Biochemist: The site on this bacterial YwbE family protein is rich in lysine, arginine and histidine, with few hydrophobic side chains. How does a nanobody grip a surface that is so comfortable in water?

The target is MNGKNRKDIAAGLEVEIVLKQDQRTGKRTRGIVKDILTNSSTHPHGIKVRLTDGQVGRVQEIIRKGQ

The starting nanobody is EVQLVESGGGLVQAGGSLRLSCAASGFTFSDYQMDWYRQAPGKQRVVVASIAYVGTIAYSNSVKGRFTISRDNAKNTVYLQMNSLKPEDTAVYYCAADNLDSDKPGGPDYWGQGTQVTVSS

Predicted complex (target, then binder):
């Protein structure tokens, strides 16, 4: 599930984000959502979140059980 | 002082084209993601096109194939080329800037005042 729709994202979900410093490589950082920082309903680069460890980035994938 | 100033809006017939520009000042433009939003009467403001500071581009499905976002970092300007315009594209179009290092809620760090685009049938 992609991270472009704010309604699909909630605190406590496990996600992969891209950090600003990783945008050239596309490296993803895995973590747990603490806060949703995008107020609009969608964003084509992904919803901006803060992880529980403090890192900020745009959601590229929402992790689902069975992956 | 940060400013984002949109221009290029106007009245155009369906099937026509417009090019929007957004001139930026007061911040390091090349470090920012630049977005075009639009807000139709009675509707929420939505992102239609986005260009990351690294140059990666994304579009909403409603404009993909018809609109092209670009940026010129030497001129501190982002553009939206709008082709094959439809009455549904009628809206105020806003330029917005987002530094992904900012953790503030509520979306982009800076907004323009908007430019009206009206597409007649």
């Amino acid at each position: 599930m992609n991270g472009k729709n704010r309604k699909d994202i909630a605190a406590g979900l496990e996600v992969e984000i891209v950090l600003k410093q990783d945008q050239r490589t596309g490296k993803r950082t895995r973590g747990i959502v603490k806060d949703i920082l995008t107020n609009s309903s969608t964003h084509p680069h992904g919803i901006k979140v803060r992880l529980t460890d403090g890192q900020v980035g745009r959601v590229q994938e929402i992790i689902r059980k069975g992956q | 002082e940060v400013q984002l100033v949109e221009s290029g809006g106007g009245l155009v017939q369906a099937g026509g084209s417009l090019r929007l520009s957004c001139a930026a000042s007061g911040f390091t433009f090349s470090d920012y993601q630049m977005d075009w939003y639009r807000q139709a009467p009675g509707k929420q403001r939505v992102v239609v096109a986005s260009i990351a500071y690294v140059g990666t581009i994304a579009y909403s499905n409603s404009v993909k194939g018809r609109f092209t976002i670009s940026r010129d970092n030497a001129k501190n300007t982002v553009y939206l080329q709008m082709n094959s315009l439809k009455p549904e594209d009628t809206a105020v179009y806003y330029c917005a800037a987002d530094n992904l290092d900012s953790d503030k809620p509520g979306g982009p760090d800076y907004w323009g005042q908007g430019t009206q685009v009206t597409v007649s049938s």

Structural biologist: It has to replace the water it displaces with hydrogen bonds, charge pairs and close packing. The structures and binding effects here are all model predictions, and experiments could show something different. Numbering is sequential along each chain, with no antibody scheme.

Biochemist: Take A58S, in the binder's CDR2. The alanine rests against target P44 and H45. What does serine do?

Structural biologist: It is predicted to weaken binding, so the starting design remains the running best. No reliable bound structure emerges for this candidate. Perhaps the added hydroxyl must shed water without finding a partner.

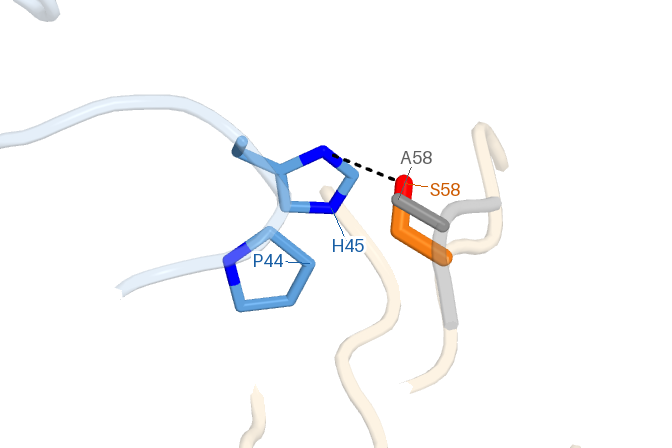
Binder substitution A58S beside target P44 and H45, with the old side chain gray, the new one orange and target residues blue. Here and below, any dashes link polar atoms that lie close in one sampled model; the discussion ignores those that don't recur across predictions.

Biochemist: In CDR3, D103 lies against target R50, forming a salt bridge and a backbone hydrogen bond with it. What about D103P?

Structural biologist: That is a predicted gain, and it becomes the running best. Proline gives up both bonds and only grazes target L37, R50 and V56, while the backbone of binder G106 gains a hydrogen bond to target N39. Proline restricts the backbone, so it may favor a loop shape worth more than an exposed salt bridge.

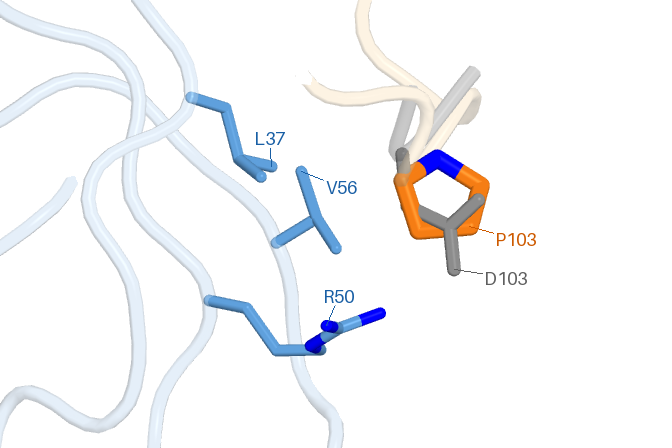
Binder D103P with target L37, R50 and V56.

Biochemist: V54, in CDR2, sits against Q23 and R24 on a target helix. How does V54W fare?

Structural biologist: It is expected to reduce affinity sharply, and valine stays. The candidate cannot be placed on the target with confidence, so it is only a guess that the indole is too bulky.

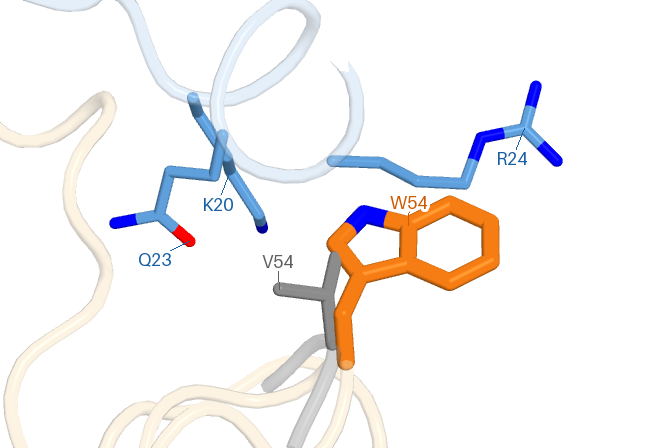
Binder V54W with target K20, Q23 and R24.

Biochemist: Further along CDR2, I57 just brushes target H45. And I57P?

Structural biologist: It is predicted to be beneficial and joins D103P in the running best. Proline touches H45 just as lightly. Elsewhere, binder P103 settles against target V56, binder N99 loses a backbone hydrogen bond to target K48, and binder L100 loses its packing with target G57 and R58. These contacts don't explain the gain; proline may steady CDR2.

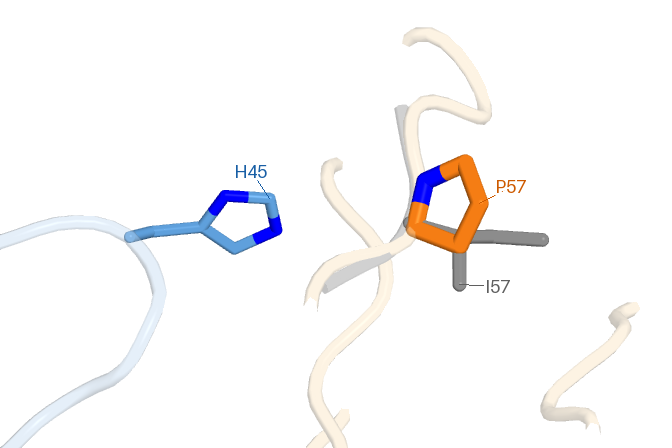
Binder I57P beside target H45.

Biochemist: That leaves L100, in CDR3, leaning on target K20 and K48. What comes of L100A?

Structural biologist: It is expected to enhance affinity, and is carried forward with both prolines. Alanine packs against K20 alone, and the backbones of binder N99 and S102 gain hydrogen bonds to K48. Binder D101 loses its salt bridge to K20, and binder P103 its packing with target V56. A smaller side chain may let the loop's main chain approach K48 more comfortably.

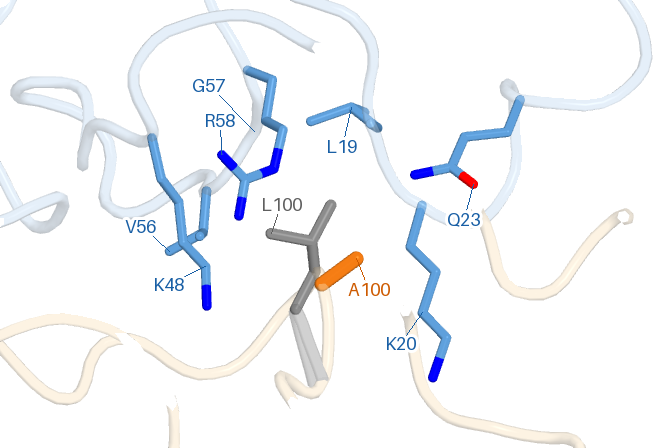
Binder L100A among target residues including K20, Q23, K48 and R58.

Biochemist: The binder's D35, in CDR1, hydrogen-bonds to target H43. What happens with D35N?

Structural biologist: A large predicted loss, so aspartate is kept. Asparagine still bonds to H43, which suggests that the charge matters. A carboxylate is a stronger acceptor than an amide, particularly valuable if the histidine is protonated, and it also complements this basic surface.

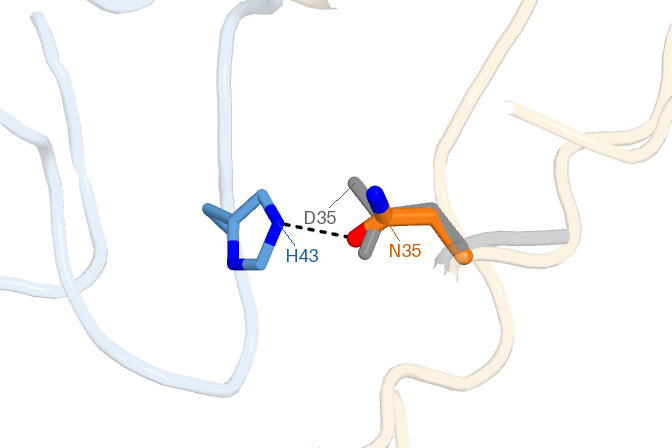
Binder D35N beside target H43.

Biochemist: D98, in CDR3, forms salt bridges with target K48 and R58. How does D98E compare?

Structural biologist: It is predicted to be neutral, and the running best is unchanged. Glutamate makes the same bridges, so there seems to be room for an extra methylene while the carboxylate stays paired.

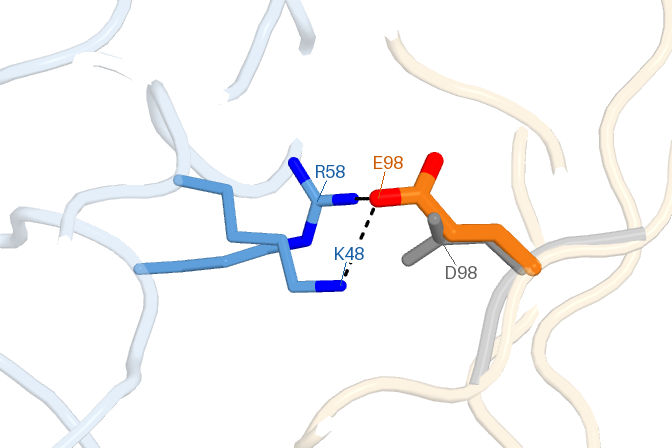
Binder D98E with target K48 and R58.

Biochemist: P105, also in CDR3, makes glancing contact with target L37. What does P105R do?

Structural biologist: Predicted affinity hardly moves, and proline stays. Arginine lies against the target's own D35 and forms a salt bridge with it, but also comes near target R50. The attraction and repulsion may roughly cancel.

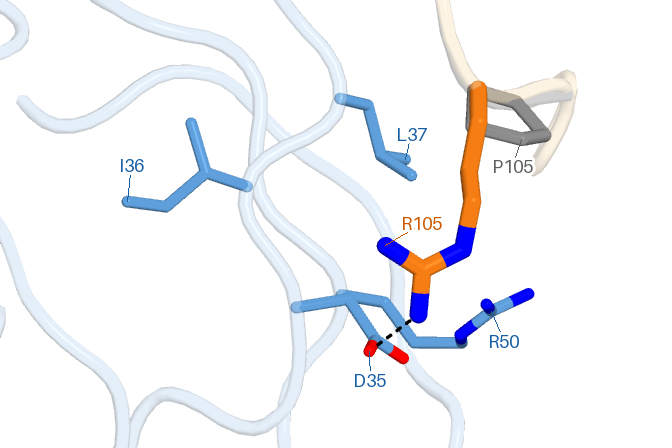
Binder P105R with target D35, I36, L37 and R50.

Biochemist: In CDR2, S50 nestles against target H45 and shares a backbone hydrogen bond with it. And S50D?

Structural biologist: That is predicted to be strongly deleterious and is set aside. There is no trustworthy bound arrangement to inspect. Aspartate may be too large, or too costly to strip of water in so close a contact, even against a positively charged target.

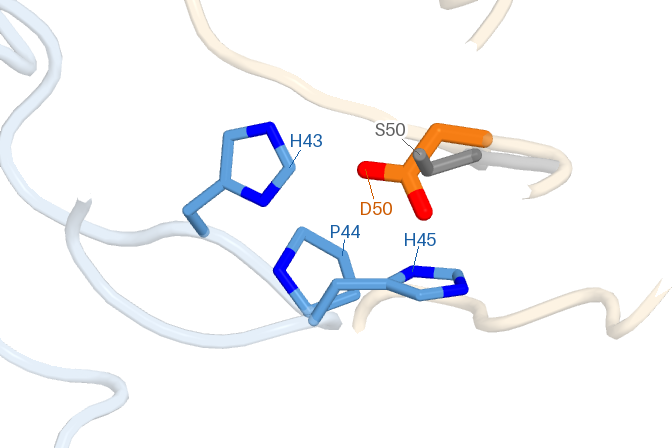
Binder S50D with target H43, P44 and H45.

Biochemist: G107, in CDR3, hydrogen-bonds to target L37, backbone to backbone. What follows from G107R?

Structural biologist: Binding is predicted to weaken greatly, so glycine remains. The bond disappears and arginine only skims L37, although the backbone of binder G106 picks up a hydrogen bond to target N39. Glycine probably allows a main-chain shape or closeness that a side chain prevents.

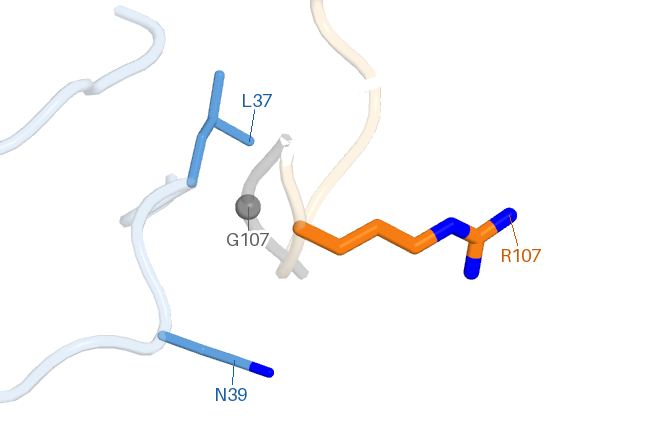
Binder G107R with target L37 and N39.

Biochemist: Return to binder V54, against target Q23 and R24. What about V54E?

Structural biologist: It gives a predicted loss and is not kept. Glutamate still lies against R24, but forms no salt bridge and gives up the packing with Q23. An opposite charge nearby apparently does not repay the lost fit.

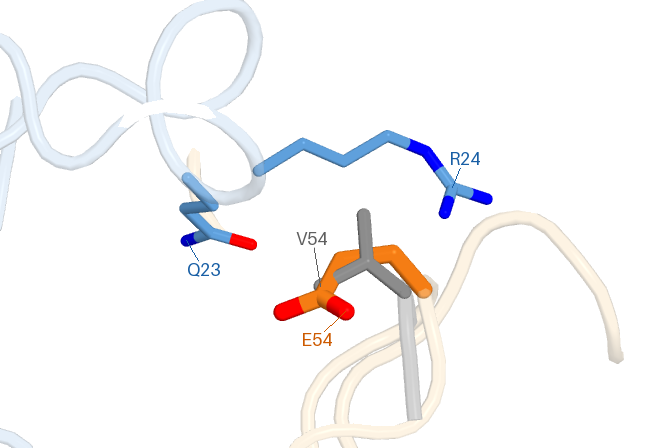
Binder V54E with target Q23 and R24.

Biochemist: And V54N, replacing the same valine on those two helix residues?

Structural biologist: Affinity is expected to fall steeply, so valine is retained. Asparagine makes only faint contact with target Q23 and R24. A short polar amide is probably a poor partner for the nonpolar stems of those long side chains.

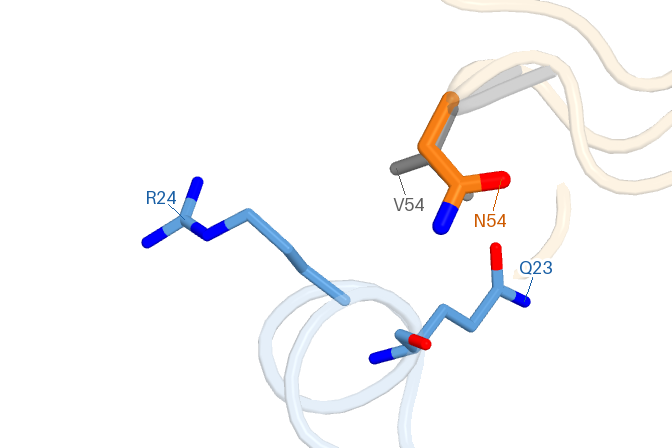
Binder V54N with target Q23 and R24.

Biochemist: T56, in CDR2, has both packing and a backbone hydrogen bond with target H45. How does T56R turn out?

Structural biologist: Essentially no change in binding is predicted, and threonine stays. Arginine keeps the backbone bond, loses the packing and reaches the backbone of target Q23 with a new hydrogen bond. It looks like an even trade.

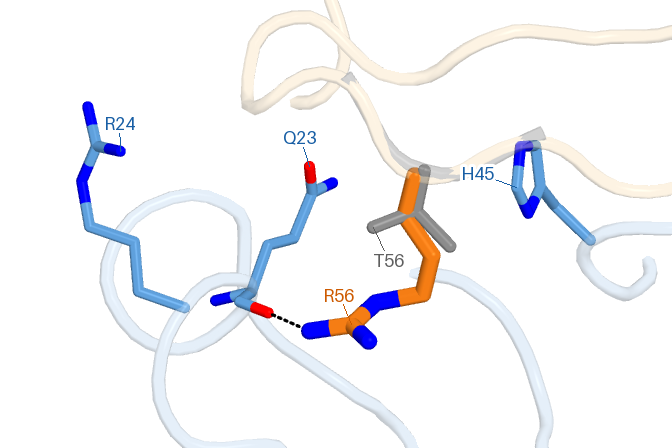
Binder T56R with target Q23, R24 and H45.

Biochemist: S102, in CDR3, hydrogen-bonds through its backbone to target K48. What is the effect of S102T?

Structural biologist: The substitution is expected to reduce affinity and is dropped. The bond persists, and binder P105 even gains packing against target L37, so the contacts don't account for it. Threonine's branching might disfavor the loop's bound shape.

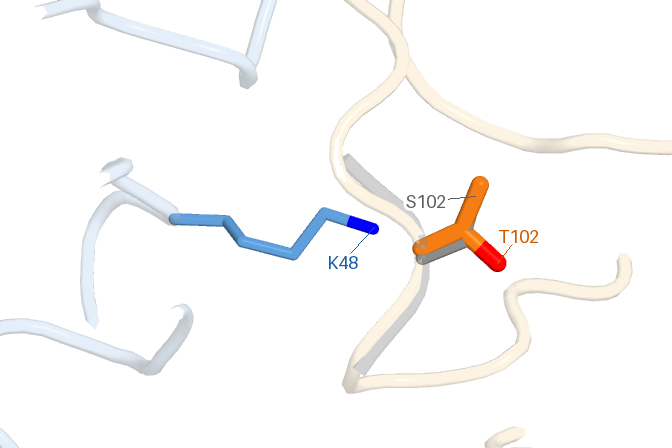
Binder S102T beside target K48.

Biochemist: What about G107H, at the binder glycine that pairs with the backbone of target L37?

Structural biologist: It is predicted to be deleterious, and the running best stands. Histidine rests against target N39, but the L37 bond is gone. As with arginine, adding a side chain seems to disturb the main-chain pairing, though the cost here is smaller.

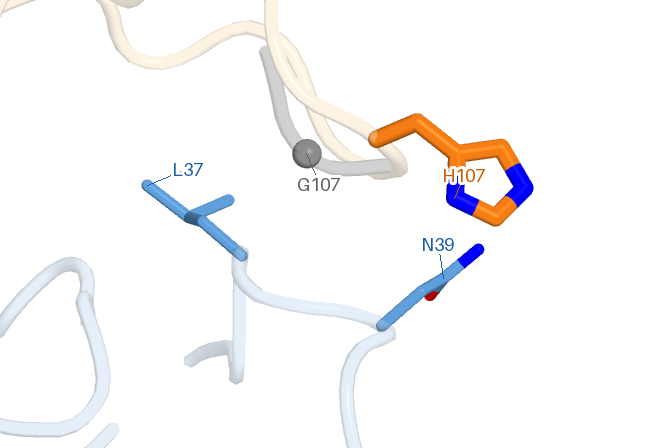
Binder G107H with target L37 and N39.

Biochemist: How does V54I do, where the binder's valine meets target Q23 and R24?

Structural biologist: This candidate is predicted to bind about equally well, so valine stays. Isoleucine keeps the packing with both residues. Set beside tryptophan, glutamate and asparagine, it suggests that the position suits an aliphatic side chain of moderate size.

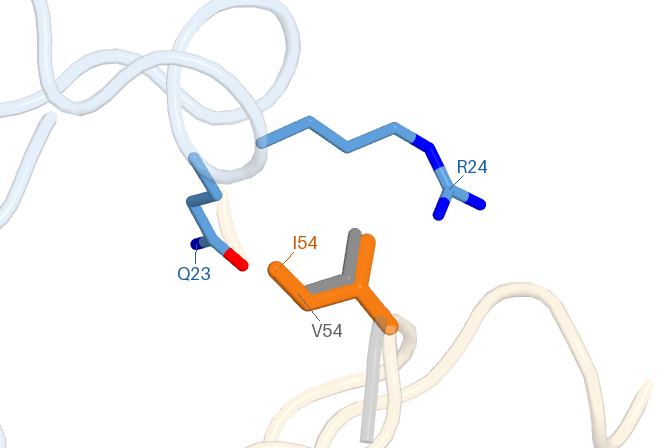
Binder V54I with target Q23 and R24.

Biochemist: And P105K, at the CDR3 proline that lightly touches target L37?

Structural biologist: Its predicted effect is neutral, and it is not adopted. Lysine packs against target D35 and L37 and forms a salt bridge with that aspartate. Neither lysine nor arginine helps, so repulsion from target R50 is unlikely to be the whole story. The bridge may only just repay the loss of water and of proline's rigidity.

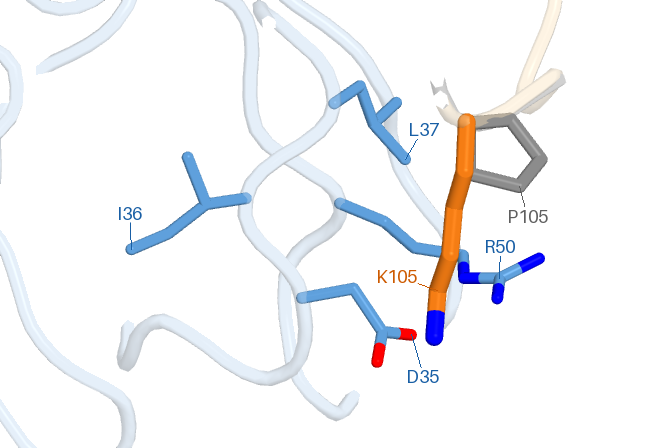
Binder P105K with target D35, I36, L37 and R50.

Biochemist: G106, in CDR3, has its own main-chain hydrogen bond to the backbone of target L37. What does G106F do?

Structural biologist: The result is a predicted loss, so glycine is kept. The bond survives, leaving no clear cause in the contacts. The ring gains no packing, and the turn may simply be easier to form with glycine.

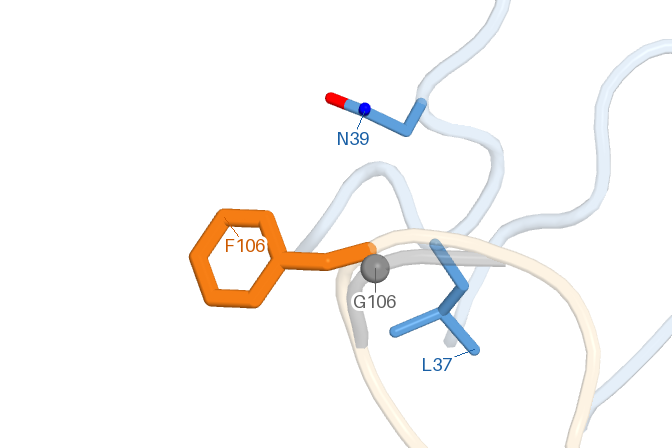
Binder G106F with target L37 and N39.

Biochemist: Which candidate ranks highest overall?

Structural biologist: The one carrying I57P/L100A/D103P, with a large predicted gain over the starting design.

Its sequence is EVQLVESGGGLVQAGGSLRLSCAASGFTFSDYQMDWYRQAPGKQRVVVASIAYVGTPAYSNSVKGRFTISRDNAKNTVYLQMNSLKPEDTAVYYCAADNADSPKPGGPDYWGQGTQVTVSS

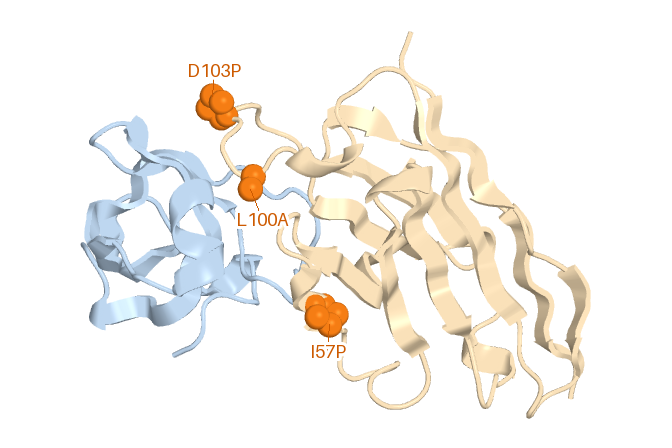
The whole final complex, with the target pale blue, the binder pale orange and the I57P/L100A/D103P side chains as orange spheres.

Biochemist: So what does this target want from a binder?

Structural biologist: The predictions favor negative charge in particular places: aspartate at binder position 35, facing target H43, and either aspartate or glutamate at 98, pairing with target K48 and R58. Around target H43, P44 and H45, they favor the binder's small S50 and A58, alongside framework V47, while position 56 accepts threonine or arginine. Against target Q23 and R24, they favor valine or isoleucine at 54. Binder D31, Q33 and Y53 also supply hydrogen bonds, though no candidate tests them.

In CDR3, the modelled interface relies heavily on the main chain, with binder N99 and S102 bonding to target K48, and binder G106 and G107 to target L37. The predictions favor keeping those glycines, with alanine at 100 and proline at 103, as well as proline at 57 in CDR2, probably for the sake of loop shape.

They argue against neutralizing binder position 35, putting aspartate at 50 or serine at 58, making 54 polar or very bulky, branching 102, or adding large side chains at 106 and 107. A salt bridge alone is no assurance of a predicted gain: adding one at 105 makes little difference, and the top candidate does without those at 101 and 103.